# Side-chain replacements in a minibinder against an archaeal PUA domain-containing protein

## The starting design

The starting design was an 83-residue helical minibinder, modelled against a PUA domain-containing protein from Archaea.

Target sequence: MAARIILKERESKPLIDELKKLDGYQGLSHKSRVEIQSAKGVEVIFVDGHPVALRKGEHLIPTLINNEVIATLPKVIVDMGAVPHIVGGADIMAPGIRKVQGSFPVGQLLVVVDEKHGKSLALGRALHDAASISKIGKGKVIQNLHYVGDAAWEIIKVFSKTSRVGT

Starting binder: SLEEEIEEIYDLFDELEEAAEEAEETGDISEAARLLKELKRRIKESFEEAKNNNMPIGEFDWLEYLYEEERREIEETFGYSFN

Structure prediction before any mutation:
Amino acid sequence: MAARIILKERESKPLIDELKKLDGYQGLSHKSRVEIQSAKGVEVIFVDGHPVALRKGEHLIPTLINNEVIATLPKVIVDMGAVPHIVGGADIMAPGIRKVQGSFPVGQLLVVVDEKHGKSLALGRALHDAASISKIGKGKVIQNLHYVGDAAWEIIKVFSKTSRVGT
Amino acid sequence: SLEEEIEEIYDLFDELEEAAEEAEETGDISEAARLLKELKRRIKESFEEAKNNNMPIGEFDWLEYLYEEERREIEETFGYSFN
Repeated sequence: MAARIILKERESKPLIDELKKLDGYQGLSHKSRVEIQSAKGVEVIFVDGHPVALRKGEHLIPTLINNEVIATLPKVIVDMGAVPHIVGGADIMAPGIRKVQGSFPVGQLLVVVDEKHGKSLALGRALHDAASISKIGKGKVIQNLHYVGDAAWEIIKVFSKTSRVGT
Repeated sequence: SLEEEIEEIYDLFDELEEAAEEAEETGDISEAARLLKELKRRIKESFEEAKNNNMPIGEFDWLEYLYEEERREIEETFGYSFN
């Protein structure tokens, strides 16, 4: 796990502009302190000390602990039997899906939640639209991009354990 | 086996949920607190066992996350925030 690196304005401003093109990030300021921490081909992006997003290949997506942005995404609910596979890095398979909430096209970023605790275990990209996922019955339906236990999780998990501000 | 240990940990989460519901009725969180301690210990021990045997460990990050979320929810519900 690499050290967290503070970006100079020349580097941070373009990154802030890139983030602001995404839903939920339009309020970011060019005056914010931007830091990057990398591991195993993933870059976690900190804005004002918070791990708000990550880059993996061509994907720029929220972290699983960016609750404000996660709350805006469509949800797919999986059975408990699918959880071990998903948190091991597997793509989400049609038989593991219990419920699809909302309507979305192919390519939509969505959050995968467990059926028992209602907690987010992964972010994925839809390989089929919402209606098709409900009908397909077998095969891969969601590409797993970010999950509890991945390289990015190792960087961000300490921020899920800290108490909220205002004790 | 490790699979059986993980299954037992999920059973303890079920027991915790029940104990928290009972605590809402009685005001007594002692059983929920006991189960939180047990969960933390069992998750840690099972994780160390998996590491020592070069077995997949991905699910333990998930179990730890579930533990932290349940603990936080219980502490917020009862105003019981300090050790």

The binder sat mainly on its third helix. There W62 lay among target V83, V87, D114, K119, S120, L121 and V148, with Y65 nearby against target V148 and W153. Binder D61, E64, E69 and E73 formed salt bridges with target lysines, as did D14 from the first helix.

All structures and outcomes here were inferred from structure prediction, not measured. Each step modified the best design so far, called the reference, and was compared with it.

## Step 1: F13Q/D14N/E59D/E73K

Placed in the reference, F13Q/D14N/E59D/E73K shifted predicted binding very unfavorably. No reliable pose emerged. Binder D14 and E73 had paired with target K116 and K119, so neutralizing one charge and reversing the other may have been costly. Binder F13 had only grazed target H117, while E59 had rested on target P84.

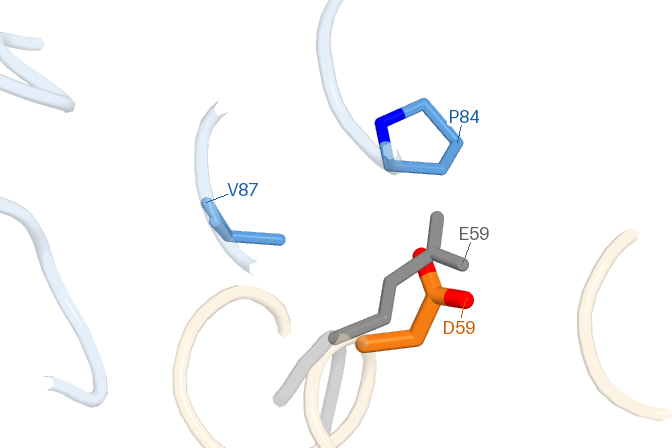
Binder E59D near target P84 and V87, with the old side chain gray, the new one orange and target residues blue. Each close-up shows one of several predicted models, with close polar atoms joined by dashes; a bond that most other predictions lack is treated as absent in the text.

## Step 2: G58Y/E59D/Y65F/R72D

Owing to G58Y/E59D/Y65F/R72D, the modelled complex weakened greatly. Its geometry became uncertain. Tyrosine added bulk to the binder loop beside target V87, and aspartate had less reach than R72, which had hydrogen-bonded to the target S160 backbone. Y65F removed only a hydroxyl, but its effect could not be separated from the rest.

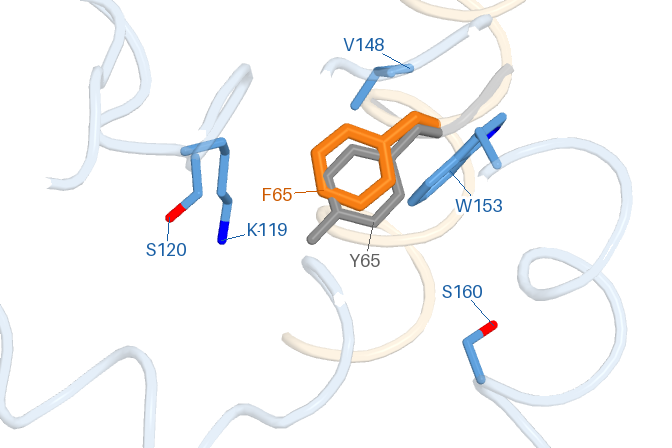
Binder Y65F with target K119, S120, V148, W153 and S160.

## Step 3: D14Y/E59Y/D61E/E64D

The binder carrying D14Y/E59Y/D61E/E64D fell far short of the reference in predicted binding. It could not be placed dependably. D14Y removed the charge facing target K116, and E59Y put a ring near target P84. The other replacements kept their charges but changed their reach, possibly straining salt bridges to target K157 and K161.

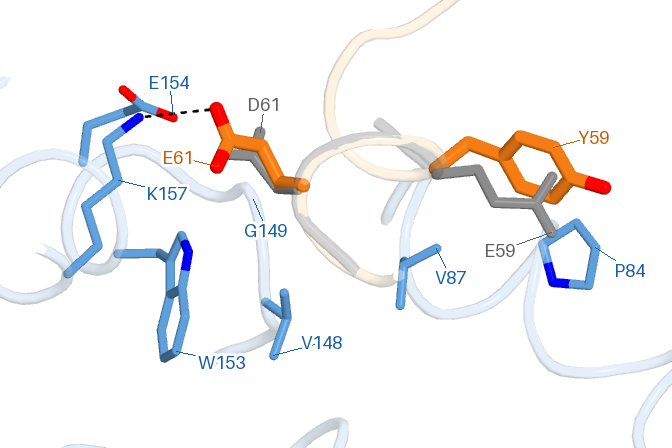
Binder D61E/E59Y with target P84, V87, V148, G149, W153, E154 and K157.

## Step 4: D61I/R71D/R72D

Edited by D61I/R71D/R72D, the binder was expected to bind less strongly. Its I61 still touched target V148 and G149, but lost W153 and the K157 salt bridge. Binder D72 traded a backbone hydrogen bond for a salt bridge with target R164, D71 made no lasting contact, and E64 parted from target K161. The losses apparently outweighed the new charge pair.

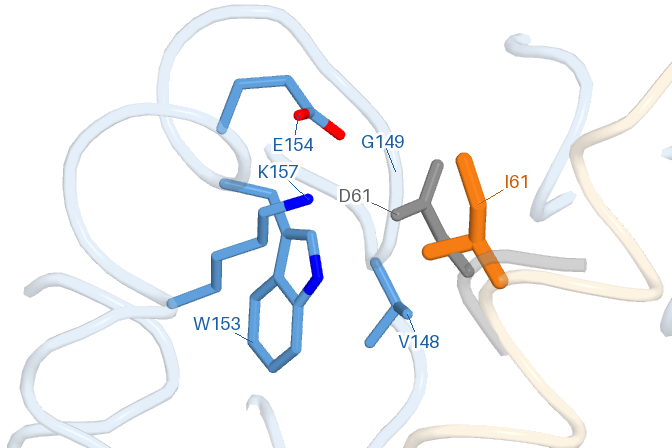
Binder D61I with target V148, G149, W153, E154 and K157.

## Step 5: Y65Q/L66F/E68R

The Y65Q/L66F/E68R variant's predicted affinity was much lower than the reference's. Without a trustworthy pose, the causes remained conjectural. Glutamine removed the ring lying against target V148 and W153, phenylalanine added bulk near target H117 and K119, and arginine brought positive charge toward target K161.

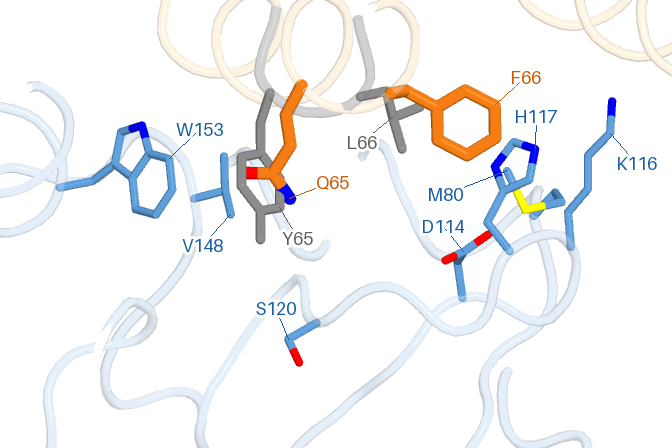
Binder Y65Q/L66F with target M80, D114, K116, H117, S120, V148 and W153.

## Step 6: E59Y/E64Q/Y65M/R72Y

Introducing E59Y/E64Q/Y65M/R72Y moved computed binding sharply downward. Again no clear arrangement emerged. Binder Q64 lacked the charge that had paired with target K161, and flexible methionine may have substituted poorly for the flat ring at 65. The two new tyrosines could also have contributed.

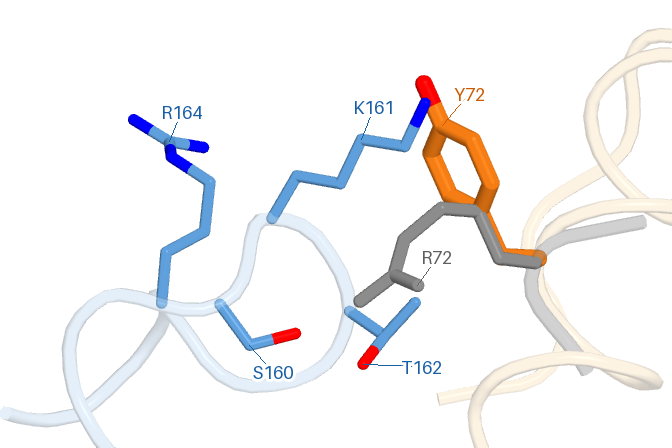
Binder R72Y with target S160, K161, T162 and R164.

## Step 7: F13V/D14T/E68D

With F13V/D14T/E68D, the predicted complex strengthened, and this variant became the reference. Binder V13 settled against target H117, which also gained hydrogen bonds from T14 and Y10, the latter involving backbone. Binder D11 took over the salt bridge to target K116, while D68 stayed against target K161. Compact side chains may have let the first helix fit H117 better, although binder L66 lost touch with it.

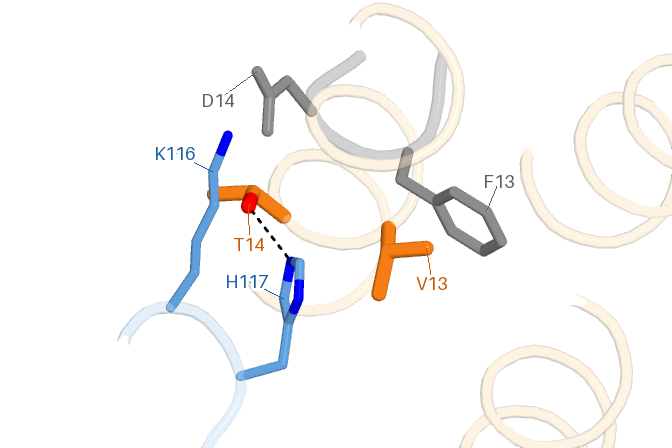
Binder D14T/F13V with target K116 and H117.

## Step 8: D61R/E69D

The design bearing D61R/E69D greatly underperformed the reference in modelled binding. Binder R61 paired with target E154 but now faced the like charge of K157, its position's former partner. Binder D69 gained a salt bridge with target K119. These contacts alone did not explain so large a drop.

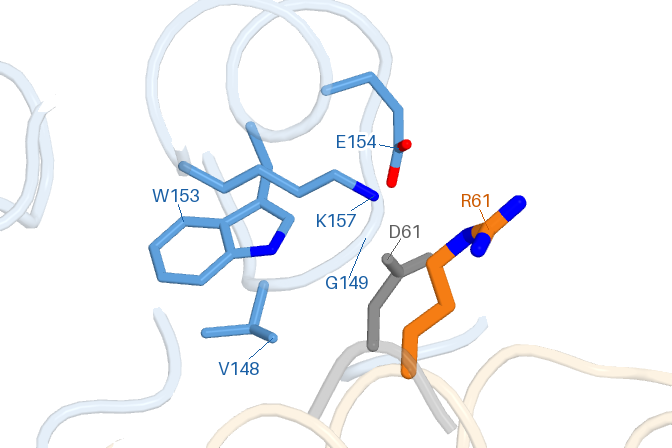
Binder D61R with target V148, G149, W153, E154 and K157.

## Step 9: T14Q/Y65V/E76Y

Given T14Q/Y65V/E76Y, the binder was predicted to bind far less strongly. Its Q14 lost the hydrogen bond to target H117, and Y76 only brushed target R164. Binder V65 retained target V148 and W153 but no longer reached S160, while W62 lost target V87. Valine perhaps left this hydrophobic patch underfilled.

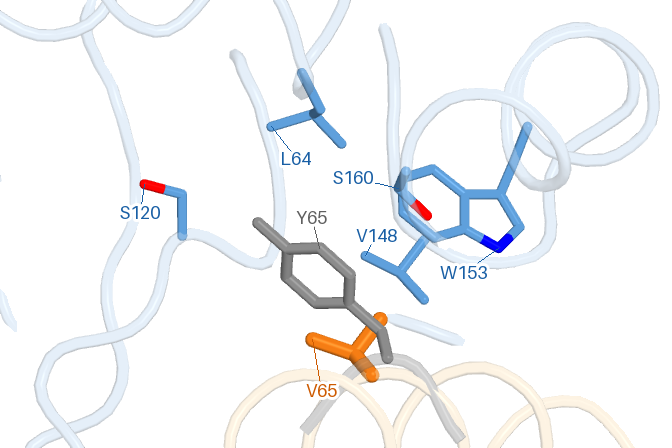
Binder Y65V with target L64, S120, V148, W153 and S160.

## Step 10: L66E/R72Q/E76D

For L66E/R72Q/E76D, computed affinity was far below the reference's. The pose was unresolved. Glutamate replaced a leucine lying against target K119, perhaps sacrificing nonpolar contact with the lysine's stem. The other replacements shortened side chains that had reached target S160 and R164.

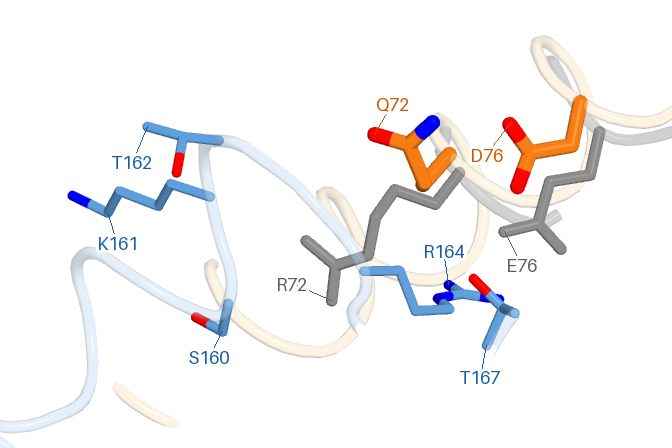
Binder R72Q/E76D, overlaid on the earlier design's pose, with target S160, K161, T162, R164 and T167.

## Step 11: E69Q/R72N

Once in the reference, E69Q/R72N shifted predicted binding favorably, and both were carried forward. Binder Q69 made no persistent contact, but N72 hydrogen-bonded to the backbone of target S160 and S163 and nestled against T162 and S163. A short, neutral amide plausibly suited this loop's exposed peptide groups. Binder D68 and E70 also gained salt bridges with target K161 and K119, respectively, and E76 bonded to the target R164 backbone.

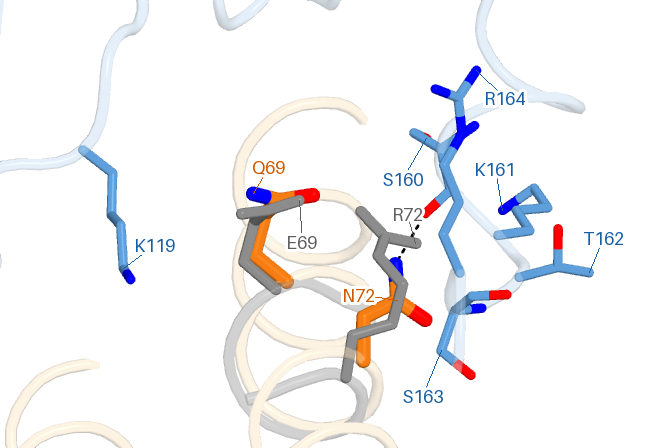
Binder R72N/E69Q with target K119, S160, K161, T162, S163 and R164.

## Step 12: G58E/L66F/E76N

As a result of G58E/L66F/E76N, the modelled complex weakened. Yet binder E58 reached target G88, F66 added target H117, and N76 bonded to the backbone of target R164 and V165. Position 76 left target S163, and binder E73 lost its salt bridge to target K119. More contacts at the replaced positions thus did not guarantee a better prediction.

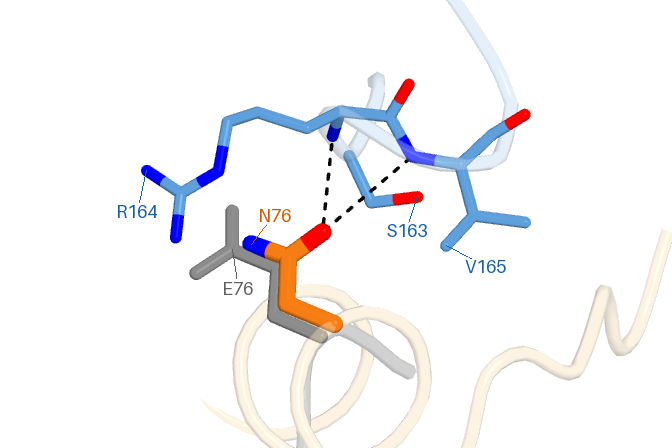
Binder E76N with target S163, R164 and V165.

## Step 13: N54G/F60K/Y65F/R71K

Carrying N54G/F60K/Y65F/R71K, the binder outperformed the reference in predicted binding and replaced it. Positions 54 and 60 had no sustained target contact before or after. Binder F65 kept target V148, W153 and S160, and K71 kept a hydrogen bond to the target K161 backbone. Binder E17 gained a salt bridge with target K119, but the largely unchanged contacts offered little further explanation.

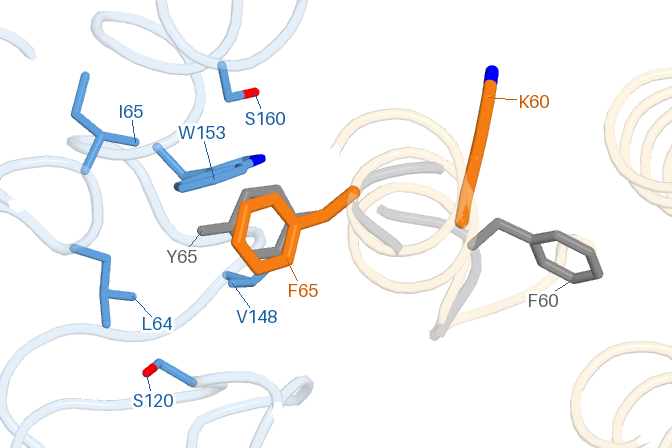
Binder Y65F/F60K with target L64, I65, S120, V148, W153 and S160.

## Step 14: F65Y/K71R

With F65Y/K71R, the binder was expected to hold the target less strongly. Both positions kept their partners, though binder E17 lost its salt bridge to target K119. Because G54 and K60 remained, this reversal showed that the F65/K71 pair helped the prediction, without separating the two. Phenylalanine may have suited the largely nonpolar patch by having no hydroxyl to accommodate.

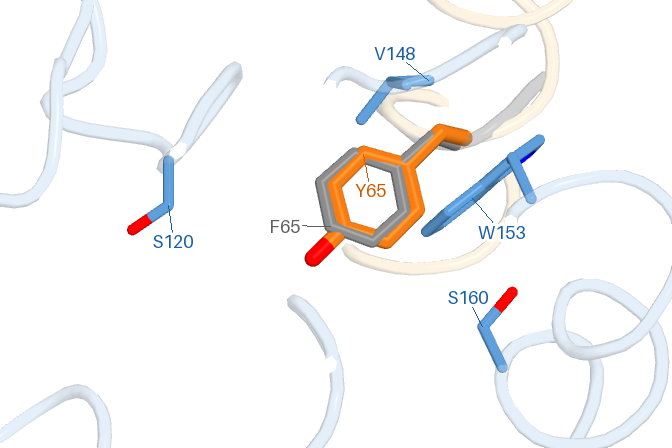
Binder F65Y with target S120, V148, W153 and S160.

## Step 15: D61E/D68F/E76Q

The modelled affinity of D61E/D68F/E76Q was lower than the reference's. Binder E61 kept the salt bridge to target K157 but lost V148. Binder F68 touched target K161 without being able to pair with its charge. Binder Q76, K71 and E75 lost hydrogen bonds to target R164, K161 and S163, respectively. One new bond, from binder N72 to target T162, apparently did not compensate.

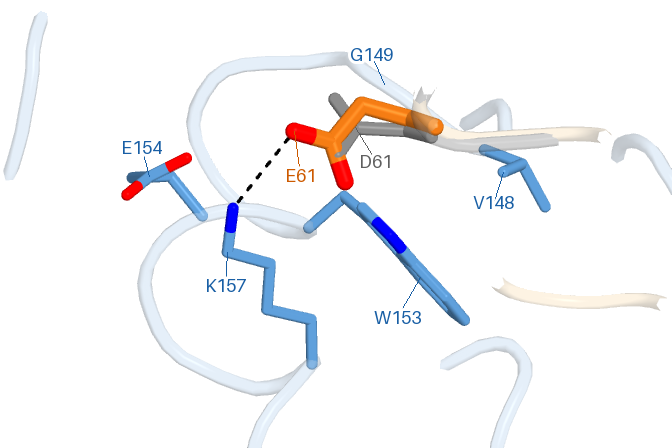
Binder D61E with target V148, G149, W153, E154 and K157.

## Step 16: Y10F/F65K/E75V

Adding Y10F/F65K/E75V to the reference turned predicted binding strongly unfavorable. No credible pose remained. Lysine put a charge where a ring had met target V148 and W153, a likely penalty, and valine could not reproduce binder E75's hydrogen bond to target S163. Y10F removed a hydroxyl near target M80, K116 and H117, with unknown effect.

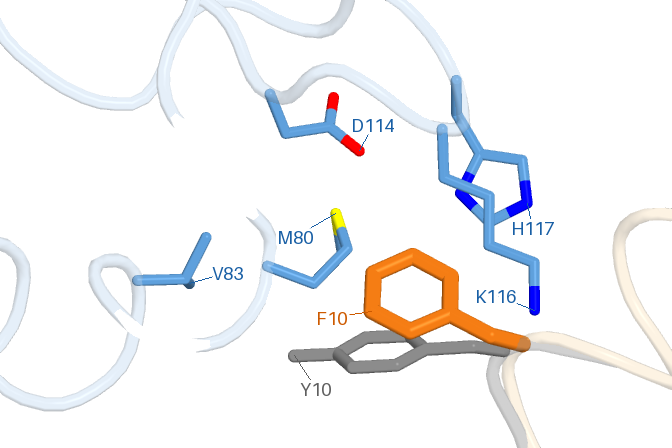
Binder Y10F, overlaid on the earlier design's pose, with target M80, V83, D114, K116 and H117.

## Step 17: W62L/D68S/N72W

Owing to W62L/D68S/N72W, the computed complex weakened markedly. Binder L62 retained target V87, L121 and V148 but lost V83, D114, K119 and S120, suggesting that leucine was too small for this pocket. Binder S68 gave up the salt bridge to target K161. Position 72 lost its backbone hydrogen bonds, and binder K71 and E75 also lost their bonds to the target.

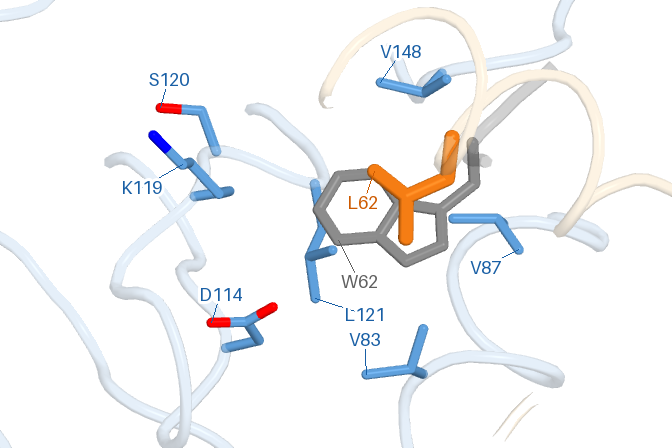
Binder W62L with target V83, V87, D114, K119, S120, L121 and V148.

## The final design

The best design came from step 13 and carried F13V/D14T/N54G/F60K/Y65F/E68D/E69Q/R71K/R72N. Its interface was modelled with confidence, and its predicted binding far exceeded the starting design's.

Final binder: SLEEEIEEIYDLVTELEEAAEEAEETGDISEAARLLKELKRRIKESFEEAKNNGMPIGEKDWLEFLYDQEKNEIEETFGYSFN

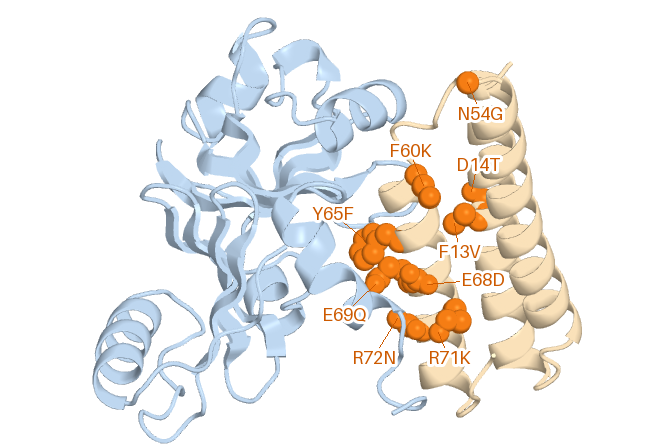
The final complex, with the target pale blue, the binder pale orange and side chains differing from the start as orange spheres.

## What this target wants from a binder

Every step combined replacements, so preferences at single positions remained inferences. The predictions favored an aromatic center on the binder's third helix: W62 in the pocket lined by target V83, V87, L121 and V148, and F65 against target V148 and W153.

Around it, they favored acidic binder residues facing target lysines: D11 at K116, D61 at K157, D68 at K161, and E17, E70 and E73 at K119. On the binder's first helix, Y10 with compact V13 and T14 suited target H117. Along the target's S160 to R164 stretch, the favored binder residues were the hydrogen-bonding K71, N72, E75 and E76.

The predictions argued against shrinking binder W62, putting a nonaromatic residue at 65, replacing D61, L66 or E76, or introducing a large ring at 68 or 72. They also cautioned against judging a replacement by one new salt bridge, since such gains appeared in variants predicted to bind less well.